# Exploring a minibinder interface with a bacterial nuclease superfamily protein

The target is a bacterial PD-(D/E)XK nuclease superfamily protein.

Target sequence: MLGLLLNLKDNYQIKSNRESGFGRYDIMIIPRNREKSGIIIEFKKISSNKEEALEKAAAEALEQIERKKYEQELLRIGVKRIIKVAIVFSGKKVKIREA

Starting binder sequence: HKKEAEEIFAEMMKSMKKLVKKLKKLEEEPSPEVMEEVEELKMEFLIYALIFFVIVRESGKSTEELLKMLEKMLSNPEEGEEIMEELFEALIEQ

Structure prediction before any mutation:
Amino acid sequence: MLGLLLNLKDNYQIKSNRESGFGRYDIMIIPRNREKSGIIIEFKKISSNKEEALEKAAAEALEQIERKKYEQELLRIGVKRIIKVAIVFSGKKVKIREA
Amino acid sequence: HKKEAEEIFAEMMKSMKKLVKKLKKLEEEPSPEVMEEVEELKMEFLIYALIFFVIVRESGKSTEELLKMLEKMLSNPEEGEEIMEELFEALIEQ
Repeated sequence: MLGLLLNLKDNYQIKSNRESGFGRYDIMIIPRNREKSGIIIEFKKISSNKEEALEKAAAEALEQIERKKYEQELLRIGVKRIIKVAIVFSGKKVKIREA
Repeated sequence: HKKEAEEIFAEMMKSMKKLVKKLKKLEEEPSPEVMEEVEELKMEFLIYALIFFVIVRESGKSTEELLKMLEKMLSNPEEGEEIMEELFEALIEQ
């Protein structure tokens, strides 16, 4: 996530990872105070703007979060609660789903 | 929690205002560079918004509709400033 200047660096670490060629993108928002919640975000971009396609893509994104080890990474460093969110873009449409 | 939520909300509003301004520039002077800046501003806004969502939720306030409001703001950024003002009054000033 180049170019993001966030006034959060004292309270949060932002880590991002882009998978090549798939229009997918992972972000972890890591609280420096481990009692706060961490956030794992999976972004997908799709071409269809049909509601069913957006819903399916959101479900797939949530499944991808579960398969990846990002949750284990946050738990290992002491983050106690982790929120998992899927975000799907299709042109101007956006669908957001929490696990 | 209230002071932190207000600080994050201020950053959300700045991001939304930058996004709206950049969308107007894209409409007036389309270019790939401006399009990329729009996408970066959407991501910036979203990161702040999700942190705000978590803070409000941890303070014990209801966040049932917040994700739907985020969808609306990102789908219609020009309406986003009005939606954010409603959020501030509903969740922070209470």

All structures and binding effects described here come from computational predictions rather than measurements.

## 1. Y48I

Y48I, in binder helix 2, leaves predicted binding about level with the starting design, which remains the baseline for comparison. Tyrosine rests against target L6 and L8 and hydrogen-bonds to the N7 backbone. Isoleucine meets target L5 instead, so one nonpolar contact may substitute for another.

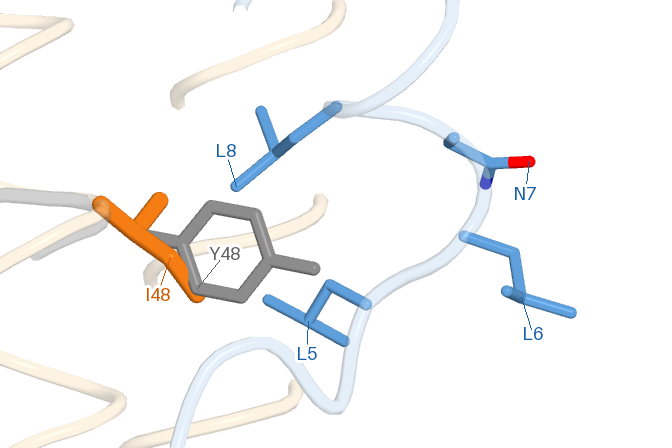
Y48I beside target L5, L6, N7 and L8, with the old side chain gray, the new one orange and target residues blue. Throughout, dashed lines are the polar contacts of just the one model drawn; the description keeps to bonds found in a majority of the models.

## 2. E40R/M43I/L50P

With E40R/M43I/L50P, all in helix 2, computed binding drops sharply, and the design is discarded. R40 finds no lasting partner, and I43 keeps methionine's contact with target Y25 but loses F43. P50 still reaches target I41, but proline lacks the backbone NH a helix needs. Helix distortion is a plausible, though unisolated, cause.

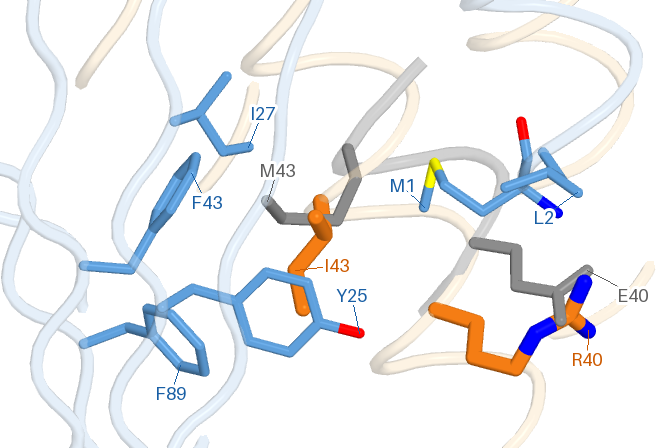
M43I and E40R near target M1, Y25, F43 and F89.

## 3. E4A/I55R/L67F

E4A/I55R/L67F, spanning all three helices, makes little predicted difference and is not kept. A4 gives up a salt bridge to target K36, R55 turns a faint contact with target Y12 into a hydrogen bond, and F67 shifts from target I96 to E98. Gains and losses may cancel.

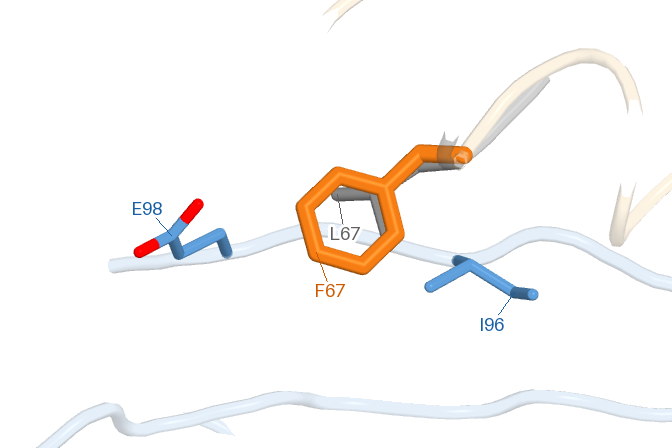
L67F beside target I96 and E98.

## 4. E4D/I51L/E58Y

E4D/I51L/E58Y comes out far behind in the prediction, with no reliable placement of the binder, and is dropped. In the baseline's helix 2, I51 nestles among target L8, Y12 and I29, while E58 bonds to target S37 and R81. Tyrosine cannot replace that charge, but the changes at 4 and 51 may also contribute.

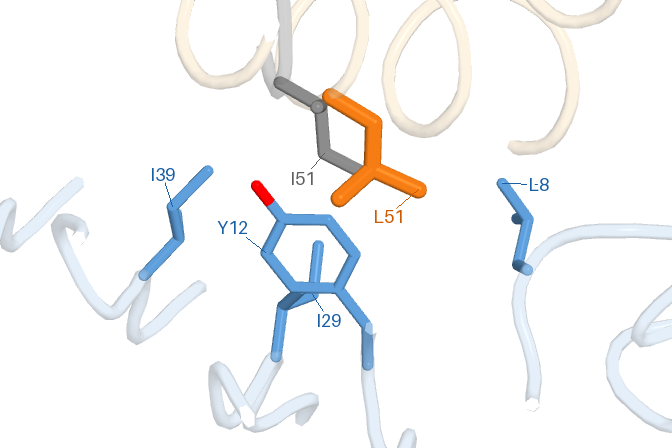
I51L among target L8, Y12, I29 and I39.

## 5. E4R

Predicted binding holds steady with E4R, in helix 1, and the baseline stands. Arginine sets a positive charge beside target K36, where glutamate formed a salt bridge. That bridge therefore seems dispensable, perhaps because water weakens charge interactions there.

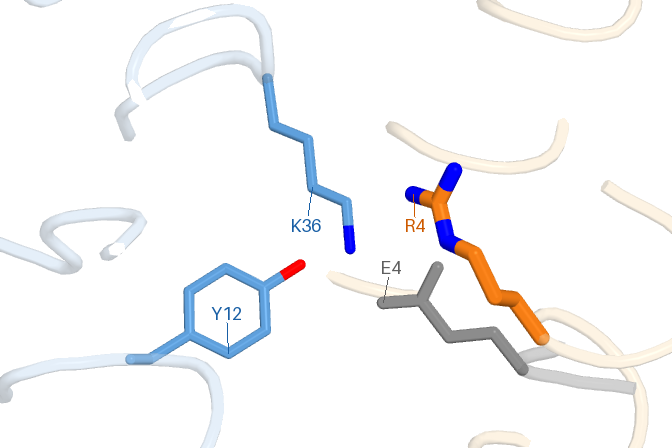
E4R near target Y12 and K36.

## 6. I55S

I55S, in helix 2, is predicted to weaken binding and is set aside. Both side chains only graze target Y12. Binder E58 loses its bridge to target R81, but that also happens with E4R at no cost, so the contacts leave this decline unexplained.

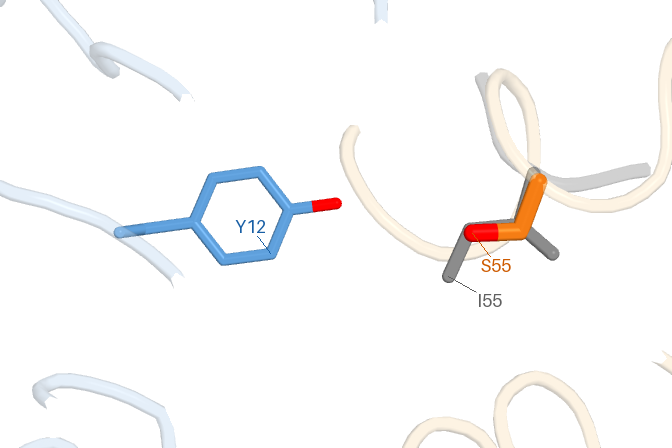
I55S beside target Y12.

## 7. E11N/E44D/L67N

E11N/E44D/L67N is predicted to bind much worse, yields no trustworthy complex and is not retained. The original residues, one per helix, meet target N7, L4 and I96, respectively. Shorter polar side chains may fail to reach these partners, and asparagine and aspartate also tend to destabilize helices.

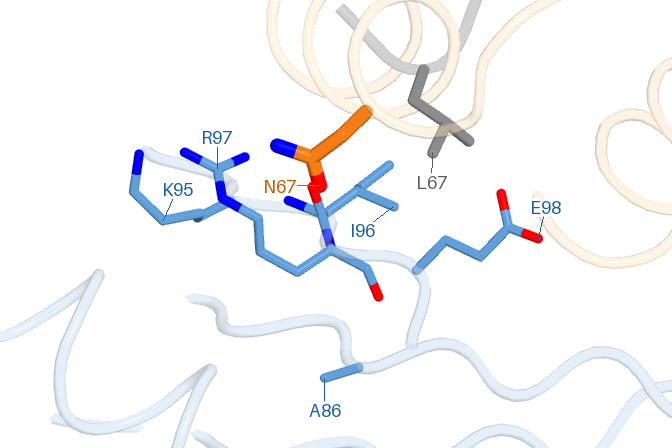
L67N, overlaid on the baseline pose, near target K95, I96, R97 and E98.

## 8. I51K/L70F/E71W

Computed binding falls steeply with I51K/L70F/E71W, and the binder's position becomes uncertain, so the baseline stays. K51 would bring charge into the nonpolar patch around target L8 and I29. In helix 3, F70 adds bulk where leucine met target I96, and W71 removes the carboxylate that paired with target R97. Any of these could contribute.

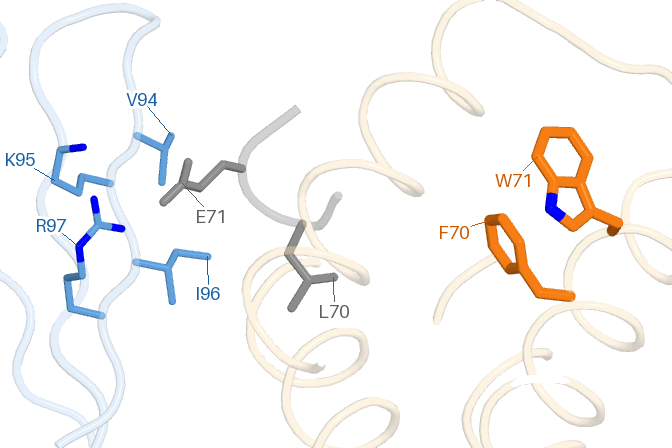
E71W and L70F, overlaid on the baseline pose, beside target V94, K95, I96 and R97.

## 9. V54A

Predicted binding is stronger with V54A, in helix 2, and this becomes the baseline. Valine presses against target I39 and I83, whereas alanine only brushes them. Its neighbors gain contacts: binder I47 with target L5, L50 with I39, and F53 with I83. The smaller side chain may let the helix settle more snugly.

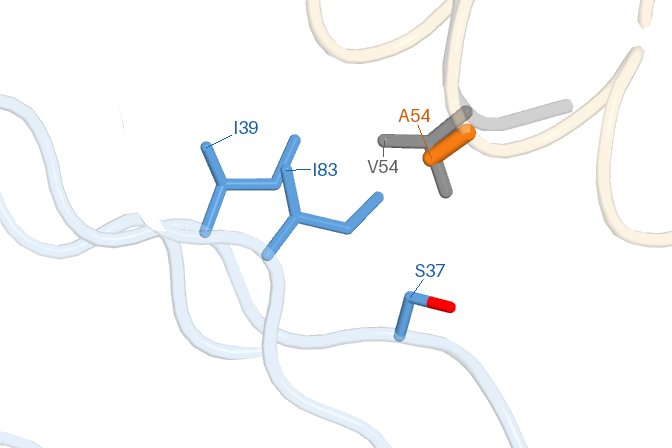
V54A beside target S37, I39 and I83.

## 10. I51V/F53L/E71D

I51V/F53L/E71D leaves computed binding essentially unchanged and is not adopted. V51 preserves contact with target L8, Y12 and I29, while L53 largely withdraws from target I83 and E98. D71 still touches target V94 but loses glutamate's bonds to I96 and R97, suggesting those bonds are not essential.

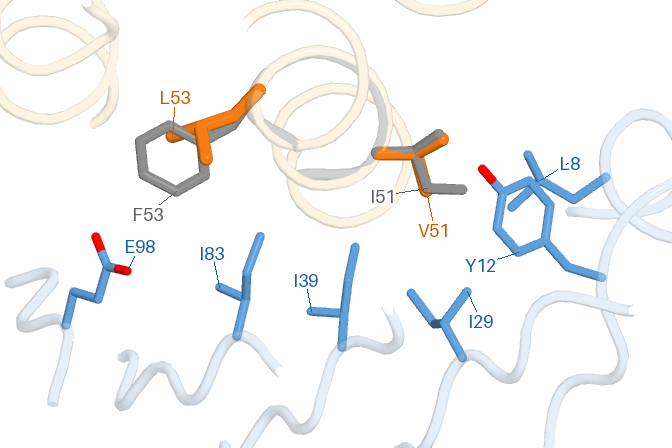
I51V and F53L with target L8, Y12, I29, I39, I83 and E98.

## 11. E39L

The prediction hardly moves with E39L, in helix 2, so E39 stays. Glutamate only skims target K45, while leucine lies against target F43. The added nonpolar contact brings no evident benefit.

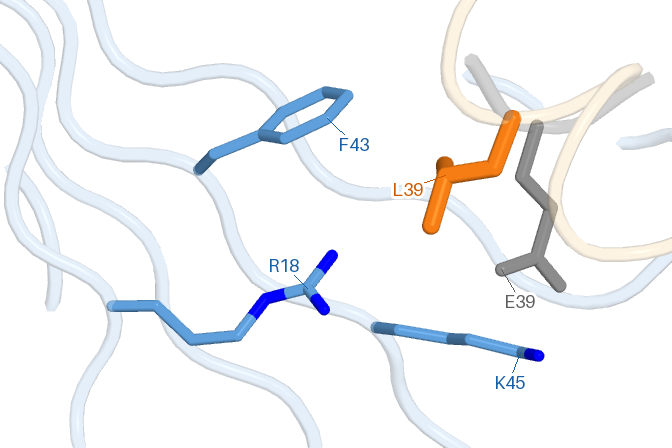
E39L near target R18, F43 and K45.

## 12. E40D/L46A/S75E

E40D/L46A/S75E comes out ahead in the prediction and becomes the baseline, retaining V54A. In helix 2, D40 trades contact with target M1 for a salt bridge to R18. A46 keeps target F43 but releases I87 and F89, and binder I47 now reaches that same F43. In helix 3, E75 turns serine's glancing approach into contact with target K93 and V94, including a hydrogen bond to the V94 backbone. Charge pairing and a closer fit may both help, but no substitution is tested alone.

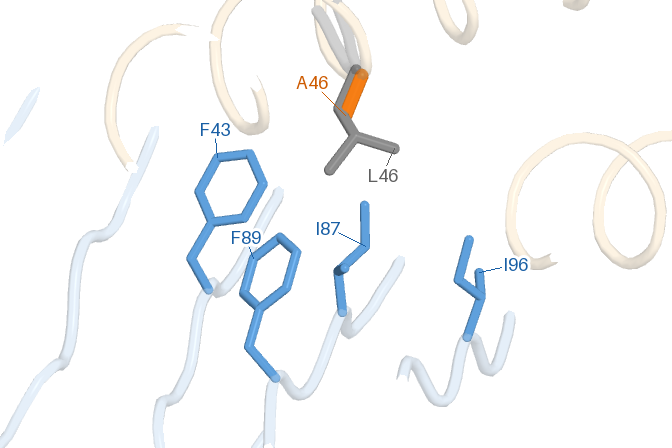
L46A beside target F43, I87, F89 and I96.

## 13. K42R/I55V/L74A

Predicted binding is far weaker with K42R/I55V/L74A, which is discarded. In helix 2, R42 keeps target F89 and adds hydrogen bonds to the G91 and K92 backbone, while V55 stays marginal at target Y12. In helix 3, A74 offers target V94 less surface than leucine, and binder L70 loses target I96. Lost nonpolar packing may outweigh the new bonds.

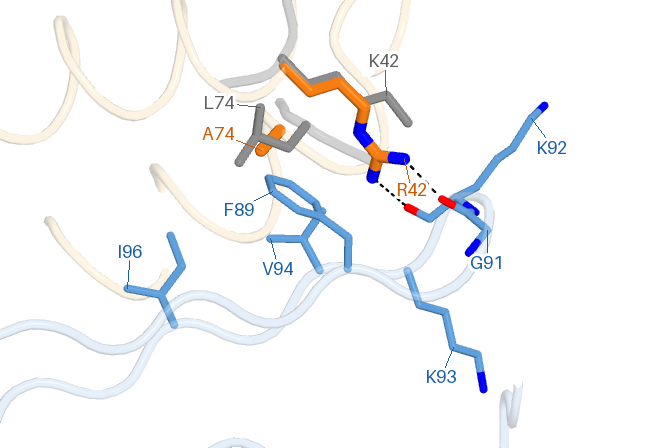
K42R and L74A near target F89, G91, K92, V94 and I96.

## 14. E39R/L70I/L74I

E39R/L70I/L74I is predicted to bind about as well as the baseline, which stays. R39 replaces the baseline's salt bridge to target K45 with a like-charge pairing. I70 and I74 maintain contact with target I96 and V94, respectively, suggesting that nonpolar bulk matters more here than exact shape.

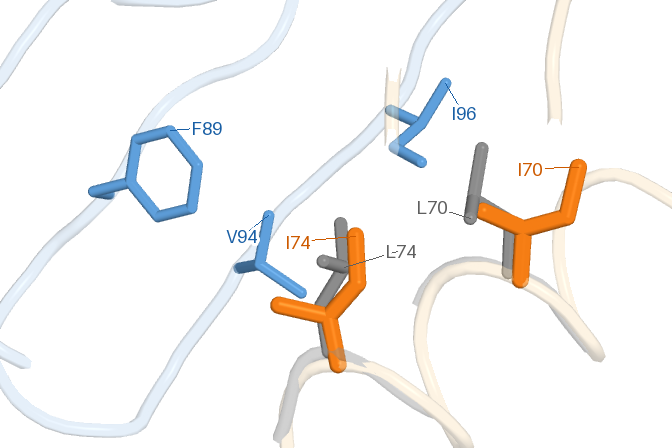
L74I and L70I beside target F89, V94 and I96.

## 15. L67I

Computed binding goes down with L67I, in helix 3, so it is not kept. Leucine touches target I96 and E98, but isoleucine reaches only I96, and binder E58 loses its hydrogen bonds to target S37. Isoleucine branches next to the backbone, which may fit this site poorly.

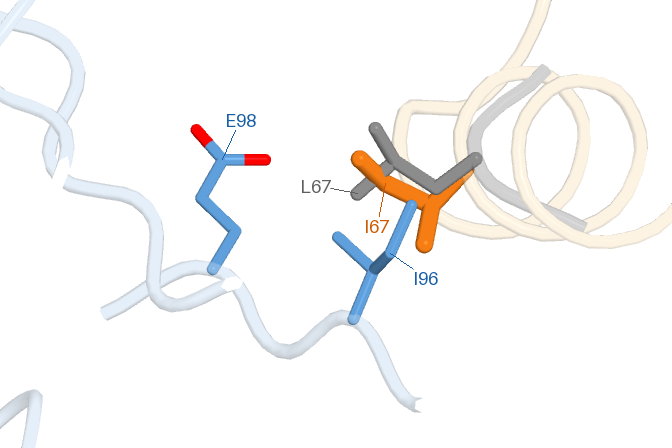
L67I beside target I96 and E98.

## 16. L67H

L67H has no appreciable effect on predicted binding, and leucine stays. Histidine retains both target I96 and E98. Binder E58 again loses target S37, so that loss alone is unlikely to explain the isoleucine result. Shape at position 67 may matter more than strict hydrophobicity.

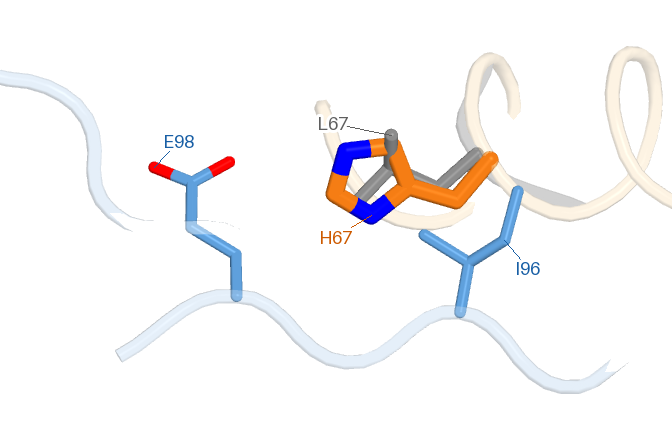
L67H beside target I96 and E98.

## 17. E39L

On the present baseline, E39L again draws level in the prediction and is not adopted. Leucine exchanges the salt bridge to target K45 for contact with target F89. Position 39 appears to accept either charge or a nonpolar side chain.

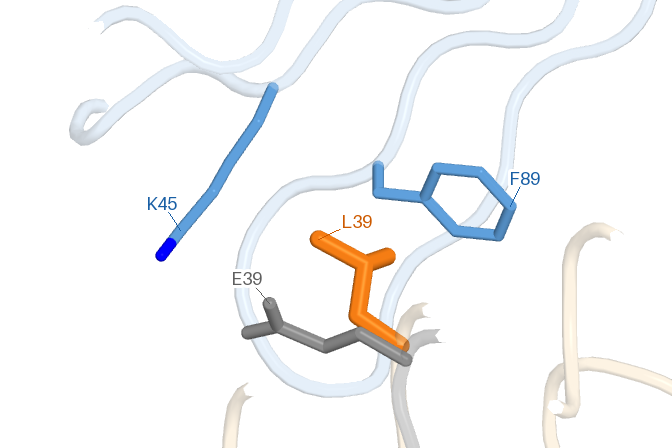
E39L near target K45 and F89.

## 18. E11Q/K42S/E71W

E11Q/K42S/E71W is predicted to bind worse and is dropped. Q11 preserves the hydrogen bond to target N7, and S42 still meets target F89. W71 lies against target F89 and V94 but loses glutamate's bonds to I96 and R97. Since the design carrying D71 tolerates losing those bonds, tryptophan's bulk is a suspect, though it is never tested alone.

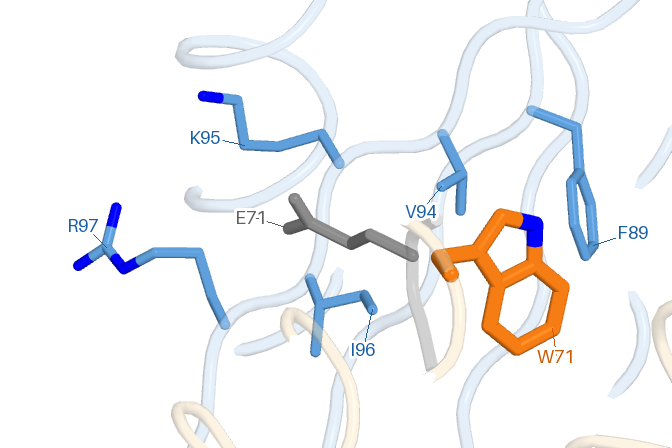
E71W near target F89, V94, K95, I96 and R97.

## What the predictions favor

The best design is design 12, carrying E40D/L46A/V54A/S75E. Its predicted binding is much stronger than the starting design's, and its interface is modelled with confidence.

Final binder sequence: HKKEAEEIFAEMMKSMKKLVKKLKKLEEEPSPEVMEEVEDLKMEFAIYALIFFAIVRESGKSTEELLKMLEKMLENPEEGEEIMEELFEALIEQ

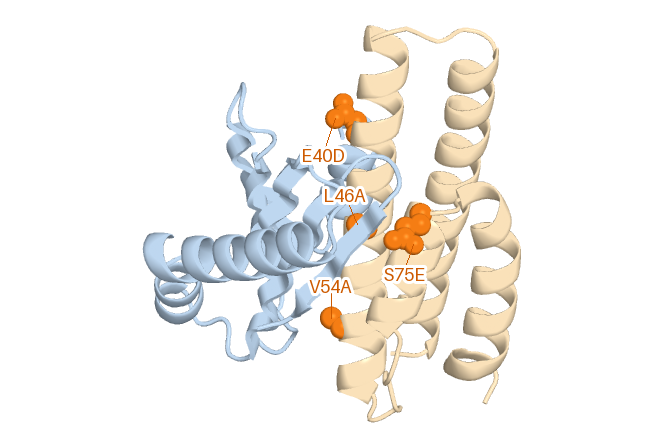
The final complex, with the target pale blue, the binder pale orange and side chains that differ from the start as orange spheres.

The predictions favor a nonpolar face on binder helix 2, with M43, I47, L50 and I51 covering target Y25, I27, I29, I39, I41 and F43. Alanine is favored over valine at binder position 54, the only gain traced to a single substitution, and alanine also fits at 46. Helix 3 meets target V94 and I96, with leucine or isoleucine at binder positions 70 and 74 and leucine or histidine at 67.

Around this core, binder D40 pairs with target R18, while E71 and E75 bond to the backbone of target I96 and V94. Binder E11 and E58 hydrogen-bond to target N7 and S37. Charge at binder positions 4 and 39 appears to matter little.

The predictions argue most directly against serine at binder position 55 and isoleucine at 67. Proline at 50, lysine at 51, tyrosine at 58, tryptophan at 71 and alanine at 74 also warrant caution, although each appears only alongside other substitutions.